Researcher: The target is an ABM domain-containing protein: MKFVQIIDFETERLDEMEQLLEGARQRMEGQEGGPTHRILLKDRDTPGRYLAVIEFESFEEAMRNNERPETSQMAEQLGALCTRAPRFVNCDLVDSRELK

The starting nanobody is: QVQLVESGGGVVQPGRSLRLSCAASGFTLSVSDVGWYRQAPGKQRELVASINADDGTANYADSVKGRFTISRDNSKNTMYLQMNSLKPEDTAVYYCAKEPLFAVDKKLYWGQGTQVTVSS

Co-folded model of the target and the binder:
């Protein structure tokens, strides 16, 4: 069962966050494990608010990624760019379907 | 690297006060859920006080309400616990703790702890 983390955050420095995320993606390129898919959403009604949807192949892969020191370091670097504490929720992927 | 370092513990008589400090490095205190825990000999570690990162609201265990005050100084990246009217029952190792951002398993980051002993 795939695992998904949803992150609700606010920032005025999205470009710096995207640079951090791109660096992390490059470090994991060609390696097994780590996030497999990311959706970044901008709230149309609340300026500066975004939602990130991060998918992993399984809870176990998410746990393995969570134990990497660079993951913790990245998380704190991203937190420092937020204008408030980010909120997040850990989910199991129950269903995902192409509707058209 | 996330680090939490407690200080300010000691031996005091009942009714006296102590102020504990938690120096934080490797993370931004103002956007983190943080708190103080304690563990008395032979007991489980328990939450004493916490600060909600969203709105700065403080929460306290019933056993310390009105006596303890949690606070933070974001410019120094330091959290405090002011402990007034100390009782022998407050004797414990006190730990500061932080919830990891984006954690999958919700395990806390812990300091090494500082001993507080309240005795006649």

Modeller: All structures and outcomes here are computed rather than measured, with each effect resting on how a predicted interface is rated.

Researcher: In the binder's CDR1, Phe27 rests against target Glu76. Is F27Y an upgrade?

Modeller: No, a predicted downgrade, so the starting design remains our template. The mutant has no reliable pose, leaving the cost of the added hydroxyl unexplained.

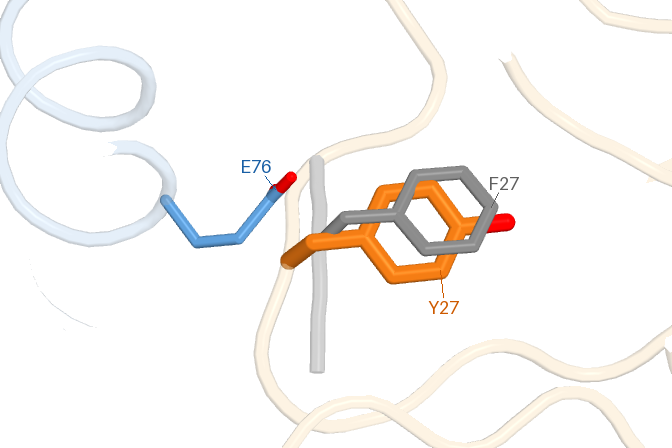
F27Y beside target Glu76, with the old side chain gray, the new one orange and target residues blue. In every panel, a dashed line is a polar contact in that particular model; the description keeps to bonds found in a majority of the models.

Researcher: Binder Val31, also in CDR1, touches target Gly79 and Arg84. Is binding tighter, looser or the same with V31L?

Modeller: Looser, by prediction, with no dependable placement. Perhaps the longer leucine fits poorly where the target's helix gives way to a loop.

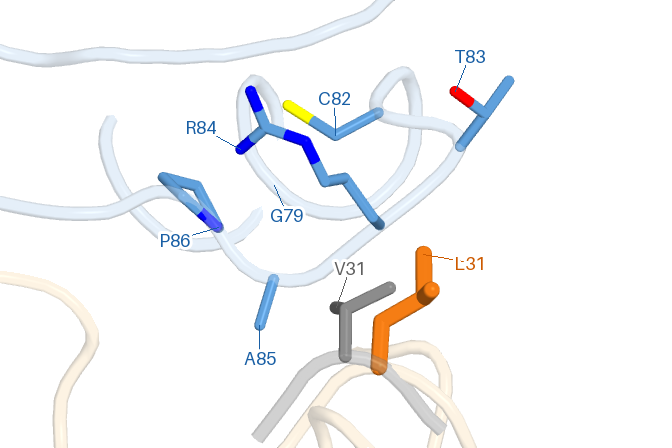
V31L with target Gly79 and Cys82 through Pro86.

Researcher: In CDR3, Phe102 contacts target Ile7, Ala75, Leu78, Pro86 and Phe88, and its backbone hydrogen-bonds to Gln5. How do you rate V31L/F102L?

Modeller: Harmful, the prediction suggests, and the pose is uncertain. V31L already hurts alone, so the effect of F102L is unclear.

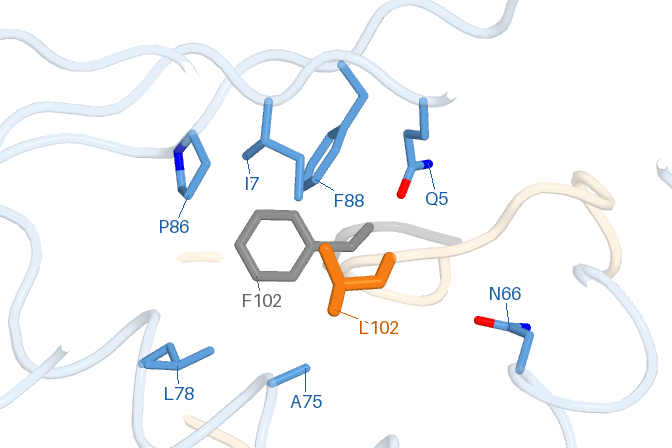
F102L with target Gln5, Ile7, Leu78 and Phe88.

Researcher: F102W/D105L enlarges that ring and replaces CDR3's Asp105, which touches target Met63. Is that bad news?

Modeller: Yes, predicted binding suffers. No trustworthy pose emerges to show whether the extra bulk or the lost charge is responsible.

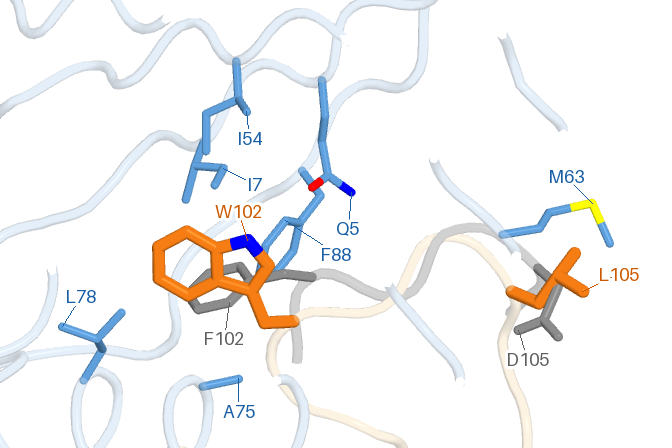
F102W/D105L with target Ile7, Met63, Leu78 and Phe88.

Researcher: CDR2's Asp54 forms a salt bridge with target Arg87, while CDR3's Leu101 nestles against target Ala75, Glu76 and Pro86. Can D54A/L101F out-bind the template?

Modeller: No, it is predicted to fall short, without a settled pose. Alanine cannot keep the salt bridge and phenylalanine may crowd the helix, but neither effect is isolated.

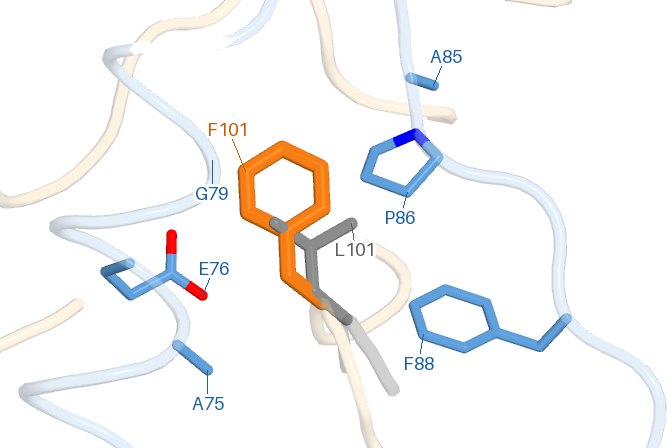
L101F with target Ala75, Glu76, Pro86 and Phe88.

Researcher: F102Y/V104I adds a hydroxyl to binder Phe102 and enlarges Val104. That valine contacts target Phe3, Phe59, Ala62, Met63 and Asn66, with backbone hydrogen bonds to Asn66 and Asn90. What happens to binding?

Modeller: It is expected to go down. The placement is too uncertain to read contacts or blame either substitution.

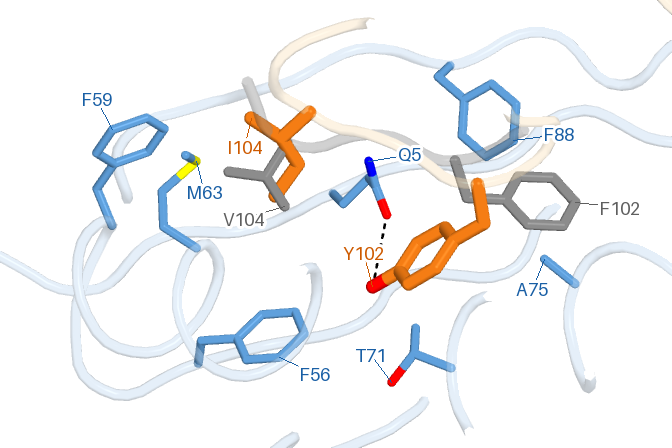
F102Y/V104I with target Gln5, Phe59, Met63 and Phe88.

Researcher: F102G removes the binder's ring from the hydrophobic patch around target Leu78 and Phe88. Is it an upgrade?

Modeller: More of a predicted sidegrade, so the template stays. Glycine keeps the backbone bond to target Gln5, while binder Leu101 gains contact with Phe88 and a backbone bond to Glu76. That may offset losing the ring, binder Val31's contact with Arg84 and binder Ala103's bond to Asn90.

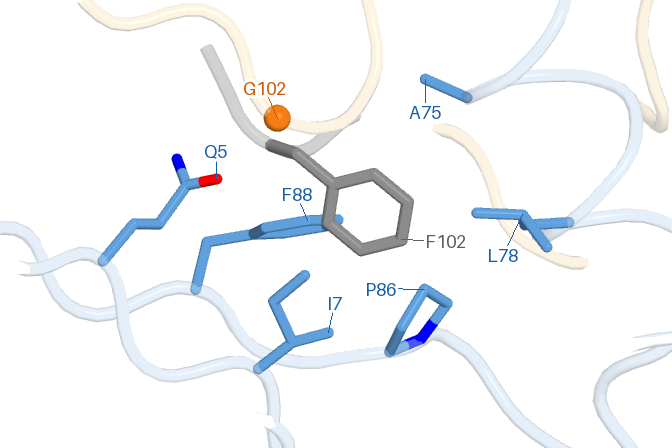
F102G with target Gln5, Ile7, Leu78 and Phe88.

Researcher: Binder Ala103 bonds through its backbone to target Asn90, and Val104 occupies the patch around target Phe59. Your verdict on A103S/V104I?

Modeller: Tighter, as modelled, and this becomes the template. Ser103 keeps that bond and adds contact with target Phe88. Ile104 touches the same residues as valine, though without its backbone bonds here. It may fill the largely hydrophobic patch better, but either substitution could supply the gain.

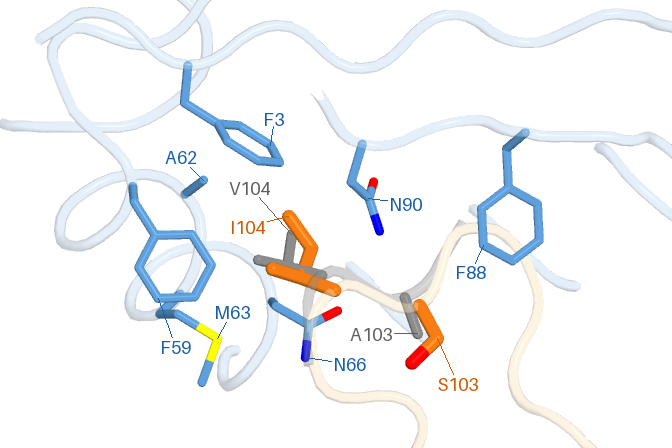
A103S/V104I with target Phe3, Phe59, Met63, Phe88 and Asn90.

Researcher: CDR1's Thr28 touches target Ala80, and binder Asp105 lies against target Met63. How does T28V/D105I rate?

Modeller: Most likely neutral, by prediction, and it is not kept. Both contacts persist. Binder Lys98 gains packing against target Glu76, and binder Leu101 and Phe102 gain backbone bonds to Glu76 and Asn66. More contacts apparently need not mean a better interface.

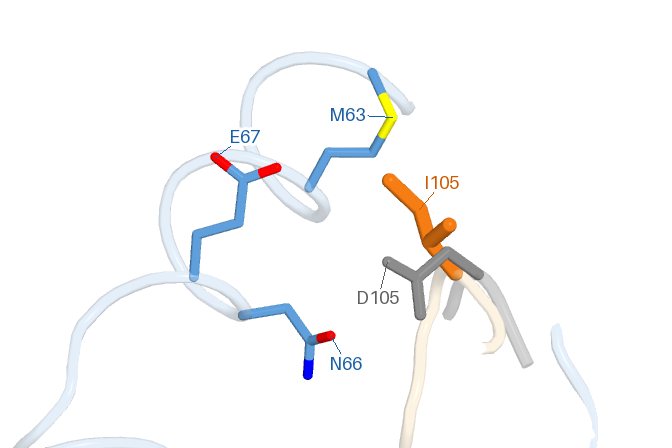
D105I with target Met63, Asn66 and Glu67.

Researcher: CDR1's Ser30 has no consistent partner, while CDR3's Tyr109 hydrogen-bonds to target Ser72. Is S30R/Y109L bad news?

Modeller: No, good news: predicted binding rises, and both substitutions join the template. Arg30 hydrogen-bonds to the backbone of target Cys82, while Leu109 makes no lasting contact. Arginine's long reach to that loop plausibly helps, though it is not tested alone.

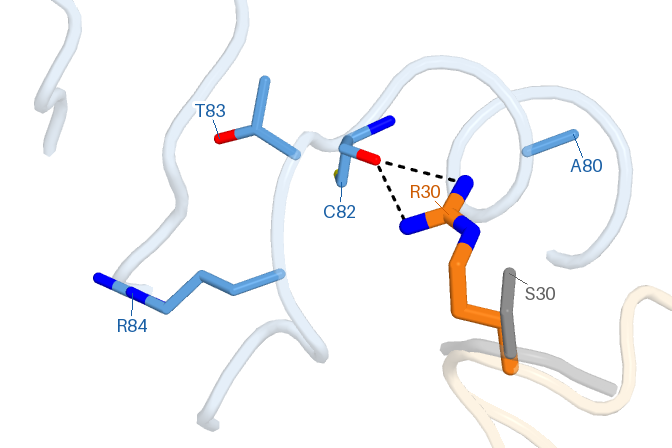
S30R with target Ala80, Cys82, Thr83 and Arg84.

Researcher: Binder Phe102 still sits against the patch around target Phe88. Can F102G out-bind this template?

Modeller: Yes, it is predicted to, and it is carried forward. Gly102 makes backbone bonds to target Gln5 and Asn66. Binder Leu101 again gains the Phe88 contact and Glu76 bond, while Ser103 loses its bond to target Asn90. Glycine's flexibility may let the loop settle better, a benefit that seems to depend on the intervening substitutions.

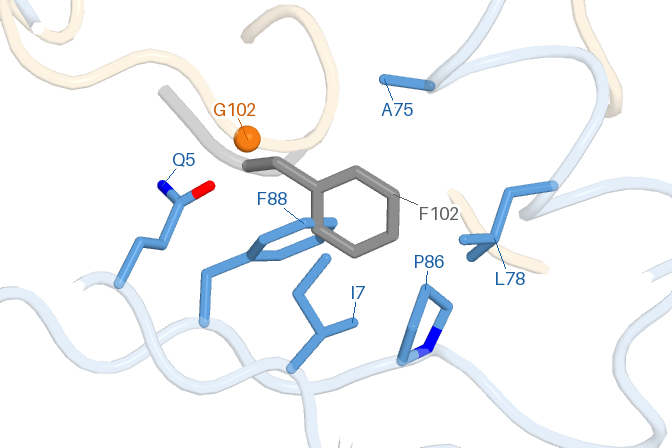
F102G with target Gln5, Ala75, Pro86 and Phe88.

Researcher: Binder Thr28 now only grazes target Ala80, and Leu109 has no regular partner. What happens with T28V/L109Y?

Modeller: Computed binding goes down. Val28 packs against Ala80 and Tyr109 regains target Ser72, but the binder loses Asp54's salt bridge to Arg87 and Gly102's bond to Asn66. Those losses may outweigh the gains.

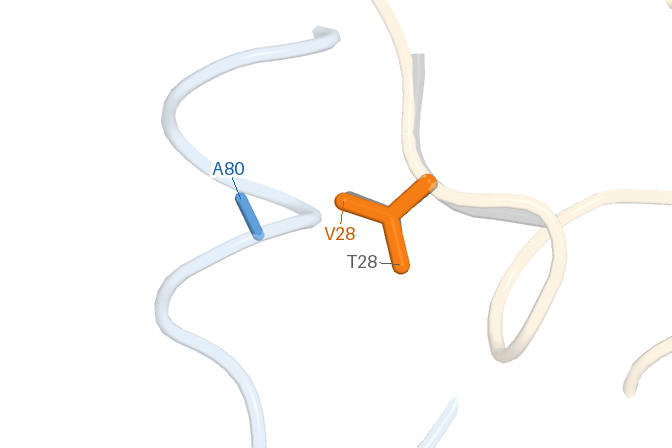
T28V with target Ala80.

Researcher: In CDR1, Phe27 leans on target Glu76 and Ser32 just brushes it. Is F27H/S32R an upgrade?

Modeller: No, a large predicted downgrade, with no credible pose. Arginine near glutamate looks attractive, so charge alone is a poor guide. Together with F27Y, this suggests that position 27 prefers phenylalanine, although Arg32 could be responsible.

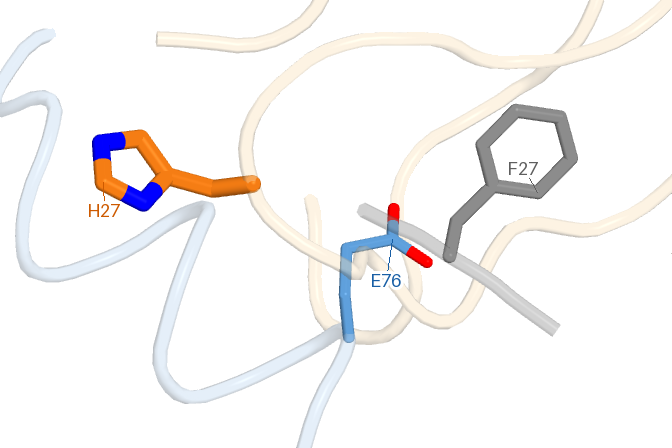
F27H laid onto the template's pose, with target Glu76.

Researcher: CDR3's Pro100 skims target Ser72 and Glu76, and binder Leu109 remains unengaged. Is P100R/L109Y tighter, looser or the same?

Modeller: About the same in the prediction, so the template stands. Arg100 also only skims those residues. Binder Tyr109 bonds to target Ser72, and target Asn66 gains a bond with binder Asp105 while losing the one with Gly102, perhaps an even trade.

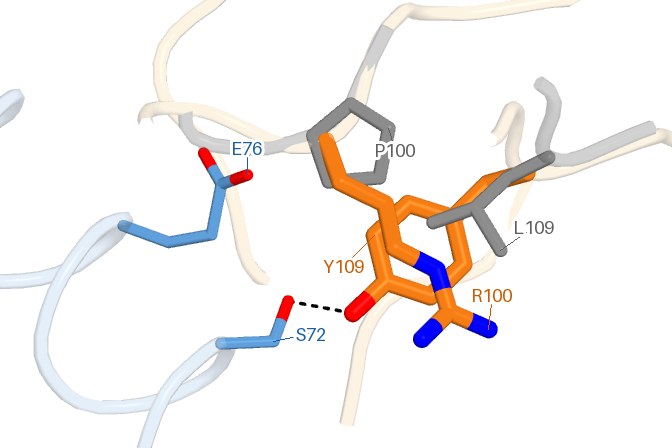
P100R/L109Y with target Ser72 and Glu76.

Researcher: How do you rate P100R alone, replacing that lightly touching proline?

Modeller: Harmful, according to the prediction. Arginine gains no firm contact, and binder Gly102 loses its bond to target Asn66. Proline's rigidity may shape the loop, and Tyr109 apparently compensates in the previous mutant.

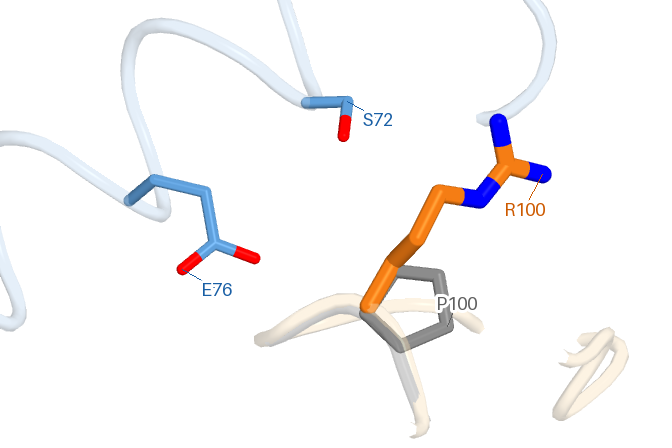
P100R with target Ser72 and Glu76.

Researcher: T28V/P100R changes the binder's glancing contacts with target Ala80, Ser72 and Glu76. Is that bad news?

Modeller: Yes, modelled binding suffers. Val28 presses against Ala80 and Arg100 bonds to the backbone of target Asn66, but binder Gly102 again loses its Asn66 bond. The new contacts seem not to repay the loss of proline.

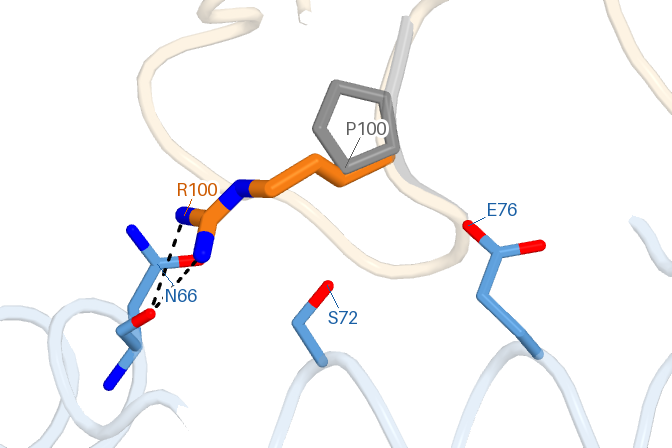
P100R with target Asn66, Ser72 and Glu76.

Researcher: Which design is best overall?

Modeller: The one carrying S30R/F102G/A103S/V104I/Y109L. It is predicted to bind far better than the start, with moderate confidence in its interface: QVQLVESGGGVVQPGRSLRLSCAASGFTLRVSDVGWYRQAPGKQRELVASINADDGTANYADSVKGRFTISRDNSKNTMYLQMNSLKPEDTAVYYCAKEPLGSIDKKLLWGQGTQVTVSS

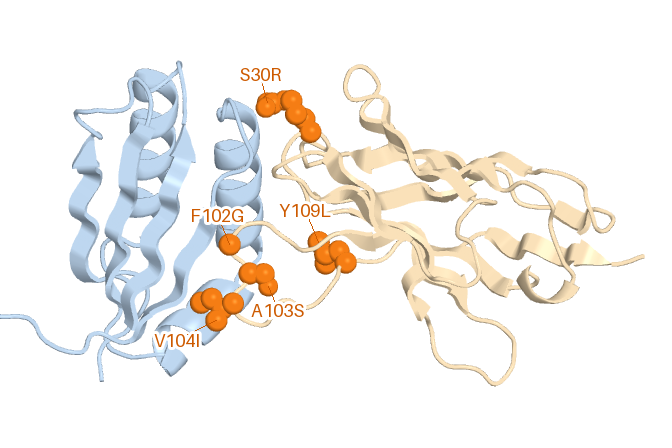
The final complex, with the target pale blue, the binder pale orange and side chains that differ from the start as orange spheres.

Researcher: What does this target want from a binder?

Modeller: The predictions favor a CDR3 combining aliphatic packing with backbone hydrogen bonds. Binder Leu101 lies against target Ala75, Glu76, Pro86 and Phe88, and binder Ile104 covers the patch around Phe3, Phe59 and Met63. Between them, Gly102 bonds to target Gln5 and Asn66, next to a small residue at 103, with rigid Pro100 probably supporting the loop.

Around that core, they favor phenylalanine at binder position 27, compact valine at 31 and possibly a long hydrogen-bond donor at 30. Binder Asp54 and Lys98 supply opposite charges for target Arg87 and Glu76.

They disfavor tyrosine at 27, leucine at 31 and arginine at 100 without Tyr109. Bulkier aromatics at 101 or 102 and removal of Asp54 also look risky, though that evidence comes only from paired substitutions.